A helical minibinder against an ExoIII family exonuclease

Target, an ExoIII family exonuclease from Gammaproteobacteria: MDPSIVNSNRLYLIVDLEATCWDGNVEGLDRKQTVDDMEIIEFGCVIAEDNGTVRDYRSFMVRPQSHPNLSEFCTQLTSIAQSDVDAAPVYQSVVPEIDQWLKNYKLEGWGSWGNYDKNQISAEQRRHNLAPEFFSLSHMNIKQEWRRGKVNSRSADLANAMKYHGLSFEGTHHRGIDDALNIAPLLRFTDL

Starting binder, 64 residues: DEEEEDSNALRFYLLKKYKRLVYLSAGGDDDDDDDDDDDDEAFTDEQEEAFQAKLRAFLAARNQ

Modelled complex:
């Protein structure tokens, strides 16, 4: 191990979600959707060191329950097909799988690009009275931490943040796990 | 530093996923289309409608 990086082994869980959604209104109703109407269909999870090194990663597909049939809008936006979610366990079954997977790691906290993912898991916790154990750890908005101290940065979307550092956005599946993997190398450019 | 409301959380989700698709569709050459303050501010009703129209048009074009 290089002595200059011997203290860079703090671990964070990076999460990027995909969720059910509609073009404006919930399932053809005359009512705009909210986060409480949406259901997680993928947890894209990456365990990374604060220096950006990826230690492990896993995608957890989830079968939605209140609105089990994905809208065409959702499939277009997320690239997740009905068959993918039909084959998946429900939220209440996926949560223990996440907890079991994470038992091998001592996490300092968890993070996401923006706050949506925290808000969506809160909505699931309200709905099911159940959340993965990592949700009790400190949450970091990695977008905000990345922006901190950067003068005249353009939009802080993930692709632009990667471009800022000469990194290429990777992933051909347009899925949460791809986004989470692309966030990891940016950790070294935050003030953790 | 601002906490998101649940209604803002939906918009941020859609914007994040839209920008991902736009970037990948353009082959990584999506310059100057983004606004520095668009991720952190609440949308007016007019801004929300404009975003939804842009998103619909983008998705319709992809599915030609």
């Amino acid at each position: 191990m290089d002595p200059s990086i011997v203290n860079s082994n703090r671990l964070y869980l990076i999460v990027d979600l995909e969720a059910t959604c509609w073009d404006g209104n919930v399932e053809g109703l005359d009512r705009k959707q909210t986060v409480d109407d949406m259901e997680i269909i993928e947890f894209g999870c990456v365990i990374a060191e604060d220096n950006g090194t990826v230690r492990d990663y896993r995608s957890f597909m989830v079968r939605p329950q209140s609105h089990p049939n994905l809208s065409e809008f959702c499939t277009q936006l997320t690239s997740i097909a009905q068959s993918d979610v039909d084959a998946a366990p429900v939220y209440q079954s996926v949560v223990p799988e996440i907890d079991q997977w994470l038992k091998n790691y001592k996490l300092e906290g968890w993070g996401s690009w923006g706050n949506y993912d925290k808000n969506q898991i809160s909505a699931e916790q309200r709905r099911h009275n159940l959340a993965p154990e990592f949700f009790s750890l400190s949450h970091m908005n990695i977008k905000q931490e990345w922006r901190r101290g950067k003068v005249n940065s353009r939009s802080a979307d993930l692709a632009n943040a990667m471009k800022y550092h000469g990194l290429s956005f990777e992933g051909t599946h347009h899925r949460g796990i791809d986004d989470a993997l692309n966030i990891a190398p940016l950790l070294r450019f935050t003030d953790l | 530093d601002e906490e998101e409301e649940d209604s803002n959380a939906l918009r941020f989700y859609l914007l994040k996923k839209y920008k991902r698709l736009v970037y990948l569709s353009a082959g990584g050459d999506d310059d100057d289309d983004d606004d520095d303050d668009d991720d952190d501010e609440a949308f007016t009703d007019e801004q929300e409608e404009a975003f939804q129209a842009k998103l619909r048009a983008f998705l319709a074009a992809r599915n030609q």

The site centres on an acidic pocket formed by target Asp16, Glu18, Asp117 and Asp179, bordered by Phe73, Leu77, Tyr116 and Phe169. The binder lays its first helix across this pocket and its second beside Phe73, with an acidic loop joining them. All structures and outcomes here are computed predictions, not measurements. Each round modifies the best design so far, called the reference.

1. E4L and R20A replace binder Glu4, which contacts target Asn115 and the Tyr116 backbone, and Arg20, which forms salt bridges with target Glu18 and Asp179. Given these substitutions, the binder is predicted to bind far worse, and both are dropped. No reliable pose emerges. Losing arginine's ion pairs is a plausible cause, though E4L may contribute.

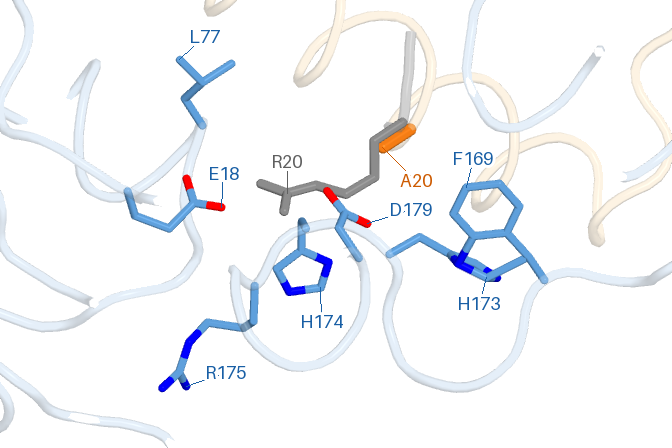
R20A, with the old side chain in gray, the new in orange, and target residues including Glu18, His174 and Asp179 in blue. Only one of the repeated predictions is pictured each time, with dashes for its possible hydrogen bonds; the text goes by what most predictions agree on, which may be fewer bonds.

2. D6K and L10A alter binder Asp6, which pairs with target Arg126 but lies near Asp36, and Leu10, which rests on target Gln33 and Met38. Predicted affinity improves, and this becomes the reference. Lys6 forms a salt bridge with target Asp36 and a backbone hydrogen bond with Val35, while Ala10 fits against target Gln33 and Thr34. Attraction to Asp36 may outweigh the new repulsion from Arg126, but neither substitution is tested alone.

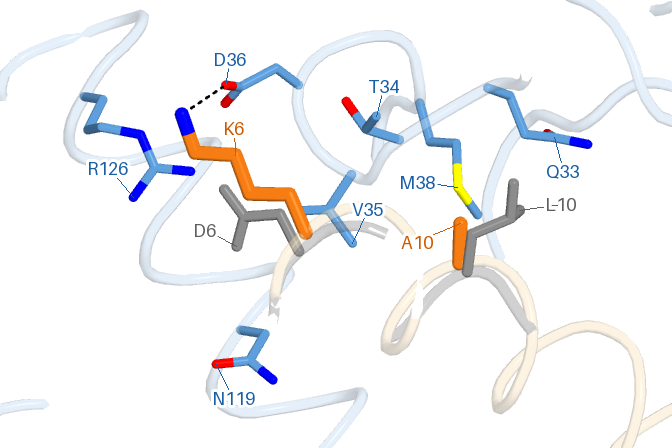
D6K and L10A among target Gln33, Thr34, Val35, Asp36 and Arg126.

3. D30G and N63Q change binder Asp30, paired with target Lys163, and Asn63, hydrogen-bonded to target Gln76. The computed effect on binding is neutral, and the reference stands. Gly30 makes no lasting contact, and Gln63 lies against Gln76 without the hydrogen bond, suggesting that both original interactions contribute little.

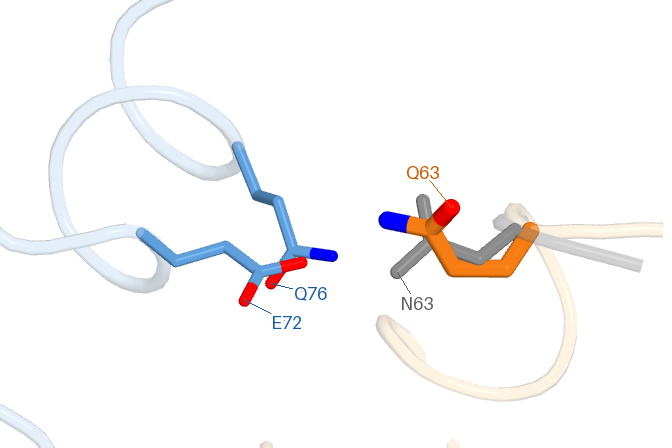
N63Q beside target Glu72 and Gln76.

4. S7L and Q52M replace binder Ser7, which grazes target Gln33 and Thr34, and Gln52, which just reaches target Gly24. Under these substitutions the modelled interface becomes stronger, and both are kept. Leu7 remains marginal, whereas Met52 settles against target Asp23 and Phe73. A flexible nonpolar chain suits an aromatic neighbour, although leucine could also help by favoring the helix.

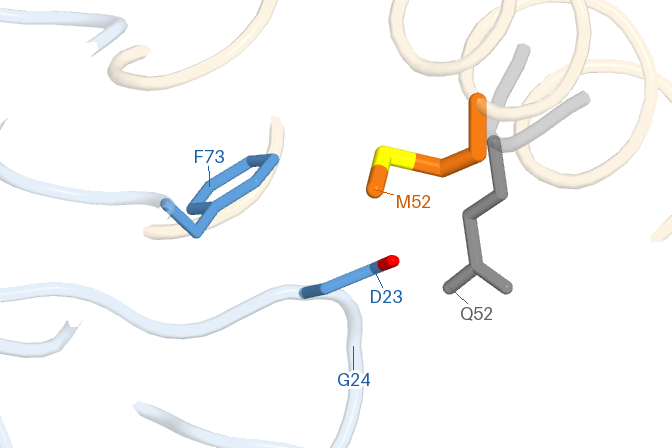
Q52M with target Asp23, Gly24 and Phe73.

5. L14P and L24M exchange binder Leu14, seated on target Cys21 and Phe73, and Leu24, seated on target Phe169 and His174. With this pair, the binder is expected to bind far worse, and the reference stays. The pose shifts, bringing Pro14 to target Met38 and Tyr116, and Met24 to target Ala159 and His173. Proline lacks the amide hydrogen a helix needs and probably distorts this one, though its effect is not isolated.

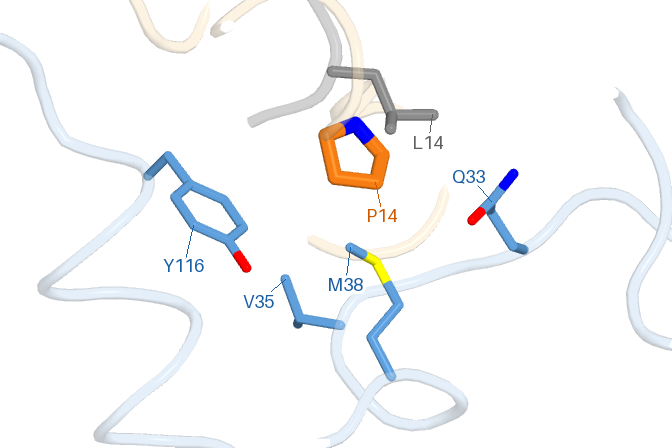
L14P near target Met38 and Tyr116, with the old binder overlaid on the new pose.

6. L21I, L24F and L55Q vary three binder leucines: Leu21 skims target Gln76, Leu77 and His174, Leu24 meets Phe169 and His174, and Leu55 covers Phe73. Predicted affinity falls, and the set is discarded. Ile21 remains peripheral, Phe24 keeps only target Phe169, and Gln55 puts a polar amide against target Phe73 and Leu77. Binder Lys16 also loses its bridge to target Asp117, so a poorer fit at the rim may disturb the pocket.

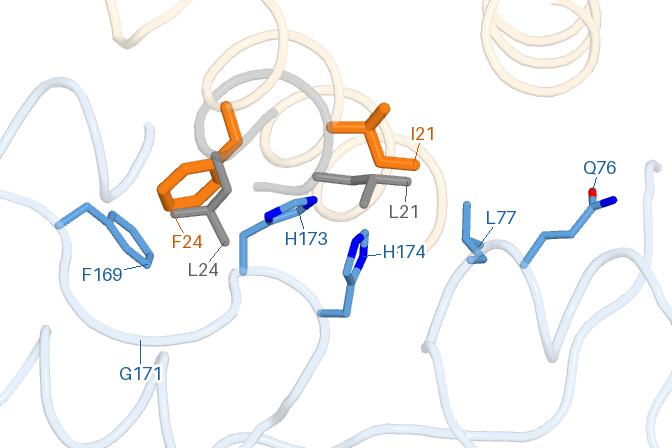
L24F and L21I with target Leu77, Phe169 and His174.

7. K6D, K16E and D38A affect binder Lys6, paired with target Asp36; Lys16, paired with target Asp16 and Asp117; and Asp38, which brushes target Arg147. The predicted effect on binding is unfavorable, and none is retained. The binder sits differently, with Asp6 disengaged, Glu16 grazing target Trp113 and Lys143, and Ala38 grazing target Arg154. Both charge reversals replace partners of target acids with further acids, which probably explains the move.

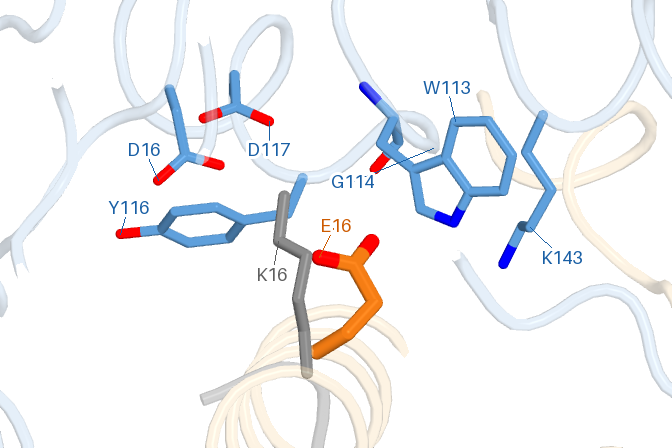
K16E with target Asp16, Trp113, Asp117 and Lys143.

8. R11G, D35N and M52E replace binder Arg11, near target Lys32; Asp35, against target Ser155 and near Asp157; and Met52, on target Asp23 and Phe73. Under these changes the modelled interface weakens, leaving the reference in place. Gly11 has no stable partner, Asn35 just reaches target Ser153, and Glu52 pairs with Lys32. That salt bridge and the relieved repulsions may not repay lost methionine packing and a helix loosened by glycine.

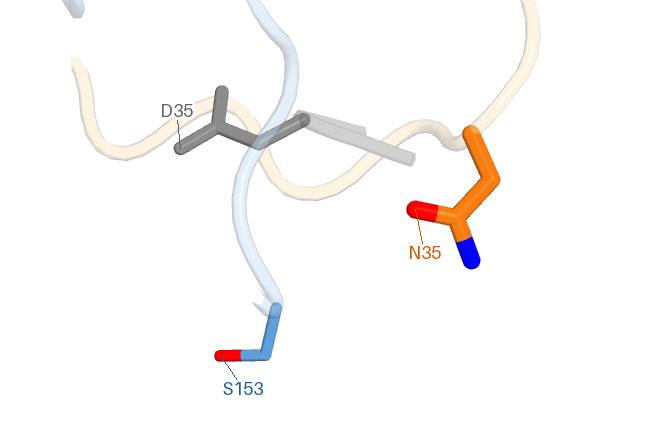
D35N near target Ser153, with the old binder overlaid on the new pose.

9. K17Q, D39E and N63Q alter binder Lys17, which bridges target Asp16, Glu18 and Asp179; Asp39, paired with target Lys143; and Asn63, bonded to target Gln76. So modified, the binder is predicted to bind worse, and the set is rejected. In a different pose, Gln17 and Glu39 lack steady contacts and Gln63 scarcely meets Gln76. The likeliest cause is that neutral glutamine cannot balance the clustered carboxylates.

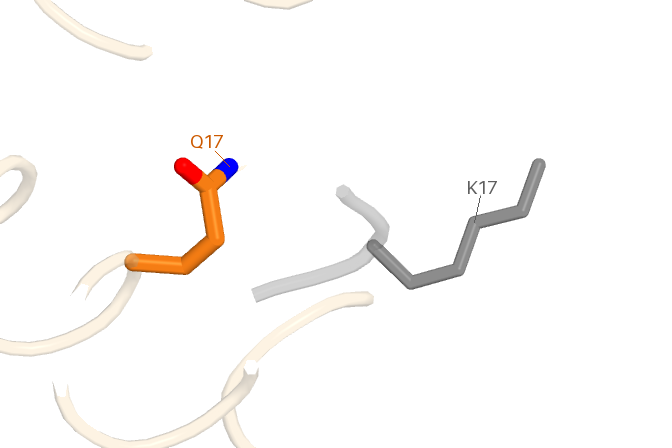
K17Q, with the old binder overlaid on the new pose and no target residue near enough to draw.

10. Y13K and N63Q change binder Tyr13, which hydrogen-bonds to target Glu18 and the Ala19 backbone amid Cys21, Met38 and Tyr116, and Asn63, the partner of target Gln76. Computed affinity drops below that of the reference, which stands. The binder repositions, with Lys13 pairing with target Asp157 and Gln63 only brushing Gln76. Since N63Q is tolerated in round 3, the loss probably reflects the missing ring and hydroxyl, which a positive charge does not replace.

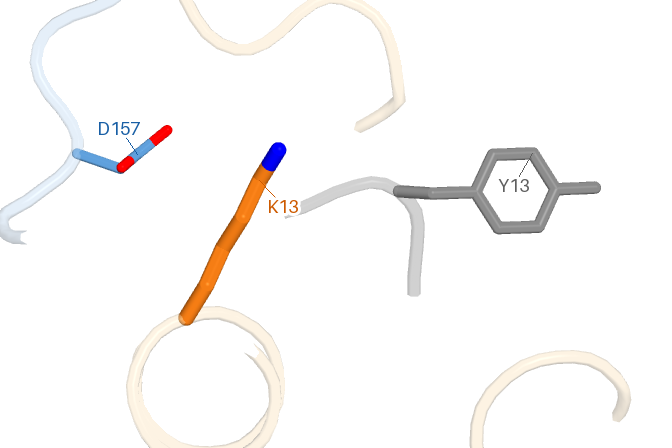
Y13K beside target Asp157, with the old binder overlaid on the new pose.

11. A9D, D35K and D39E replace binder Ala9, against target Asn119; Asp35, beside target Ser155 and Asp157; and Asp39, paired with target Lys143. The predicted effect on binding is favorable, and all three enter the reference. Asp9 hydrogen-bonds to Asn119, and Lys35 makes no persistent contact. Glu39 keeps the salt bridge while hydrogen-bonding to target Asn141 and the Asn115 backbone. Added hydrogen bonds and less repulsion at position 35 may share the credit. D39E also appears in round 9, where the altered pose presumably denies it these partners.

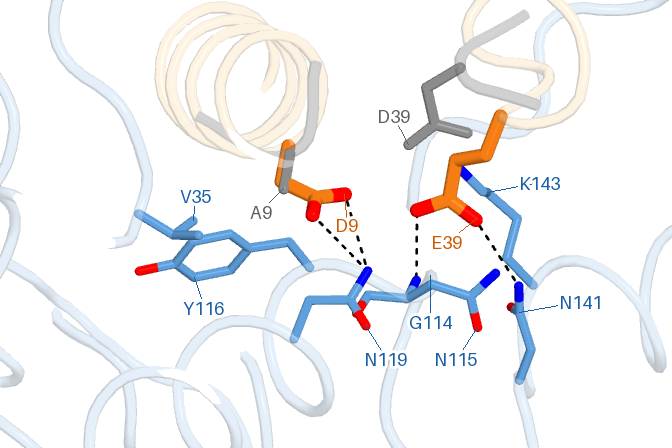
D39E and A9D with target Asn115, Asn119, Asn141 and Lys143, the old binder overlaid on the new pose.

12. L15R, D31E and N63Q involve binder Leu15 and Asp31, neither in steady contact with the target, and Asn63, bonded to target Gln76. Under these substitutions the modelled interface is neither stronger nor weaker, and the reference is unchanged. Arg15 stays free, Glu31 grazes target Arg154, and Gln63 hydrogen-bonds to target Glu72 while resting on Gln76. Trading one peripheral hydrogen bond for another apparently gains nothing.

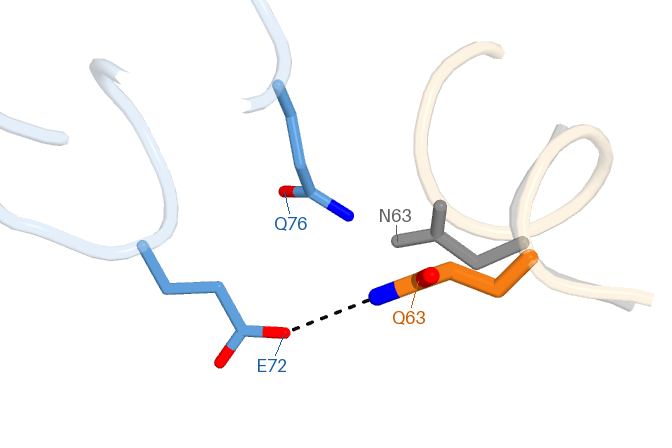
N63Q with target Glu72 and Gln76.

13. L15R and N63Q recur without D31E, replacing the binder's unengaged Leu15 and its Asn63, the partner of target Gln76. Given only these, the binder is expected to bind about as well as the reference, and neither is adopted. Arg15 again finds no partner and Gln63 again reaches target Glu72. The matching outcome suggests that D31E matters little in round 12.

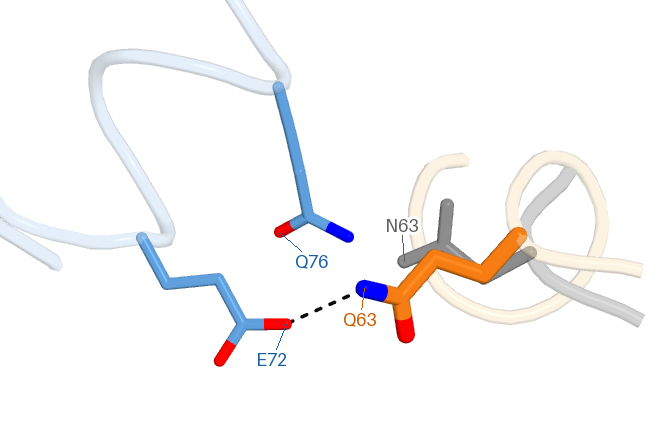
N63Q next to target Glu72 and Gln76.

14. D31E and L55I modify binder Asp31, which lacks a stable contact, and Leu55, which lies on target Phe73. Predicted affinity holds level, so the reference remains. Glu31 makes a backbone hydrogen bond to target Arg154, and Ile55 still covers Phe73. That aromatic surface seems to accept either aliphatic shape.

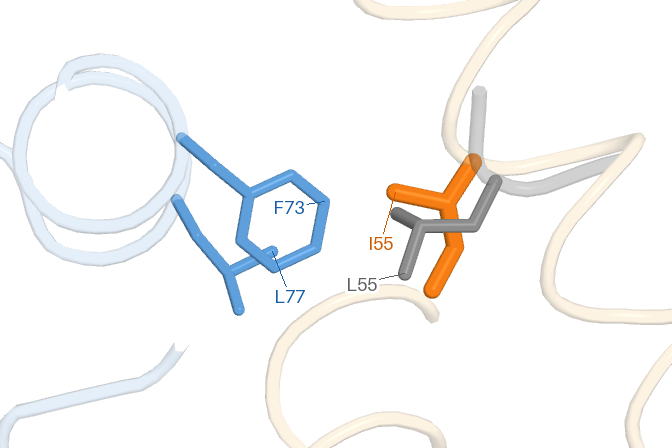
L55I with target Phe73 and Leu77.

15. A10V, R20L and L21I replace binder Ala10, on target Gln33 and Thr34; Arg20, which bridges target Glu18 and Asp179 and bonds to the backbones of Leu77, His174 and Arg175; and Leu21, on target Leu77 and His174. The computed effect on binding is unfavorable, and the set is dropped. Val10 additionally reaches target Val35 and Met38, but Leu20 meets only target Phe169, and Ile21 only His174. As in round 1, losing arginine's polar network is the probable cause, though neither round isolates it.

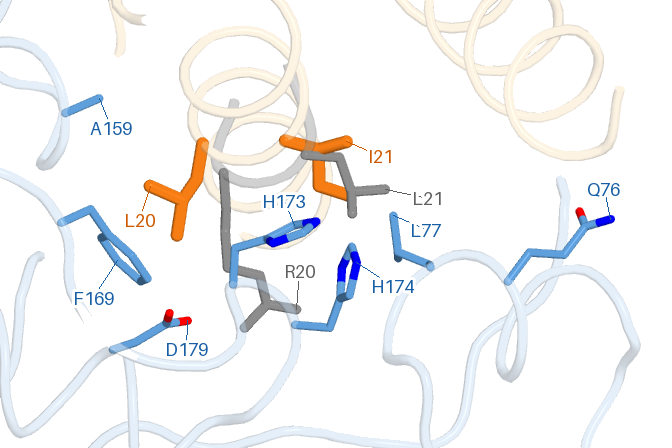
R20L and L21I with target Leu77, Phe169, His174 and Asp179.

The best design is the reference from round 11, carrying D6K, S7L, A9D, L10A, D35K, D39E and Q52M. Its interface is confidently modelled, and it is predicted to bind far better than the starting binder.

Final sequence: DEEEEKLNDARFYLLKKYKRLVYLSAGGDDDDDDKDDDEDEAFTDEQEEAFMAKLRAFLAARNQ

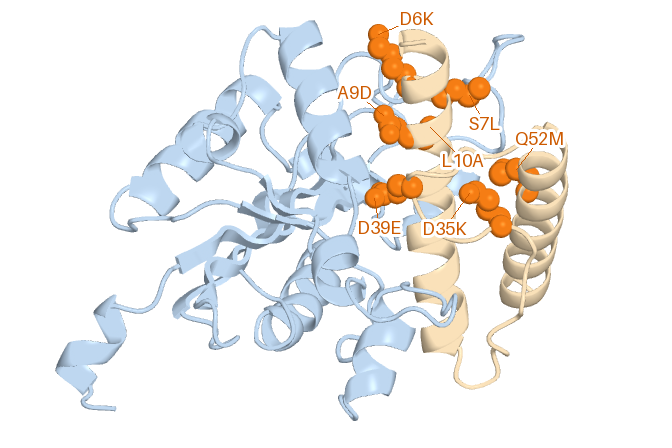
The final complex, with the target in pale blue, the binder in pale orange, and side chains that differ from the start as orange spheres.

The predictions favor an unbroken first helix that presents binder Lys16, Lys17 and Arg20 to the target's acidic pocket, with Tyr13 supplying both aromatic packing and hydrogen bonds. Around this core they favor nonpolar side chains at binder positions 14, 21, 24, 52 and 55, along the rim that includes target Phe73, Leu77 and Phe169. Further out, the preferred combinations include binder Lys6 facing target Asp36 with a small Ala10 nearby, binder Asp9 at target Asn119, and binder Glu39 at target Asn141 and Lys143, although these gains all arise in groups. Binder positions 15, 30, 31 and 63 tolerate the substitutions tried without benefit. The predictions argue against neutralizing or reversing the central positive charges, giving up Tyr13, placing proline or glycine in the first helix, and setting polar side chains where nonpolar ones meet target Phe73.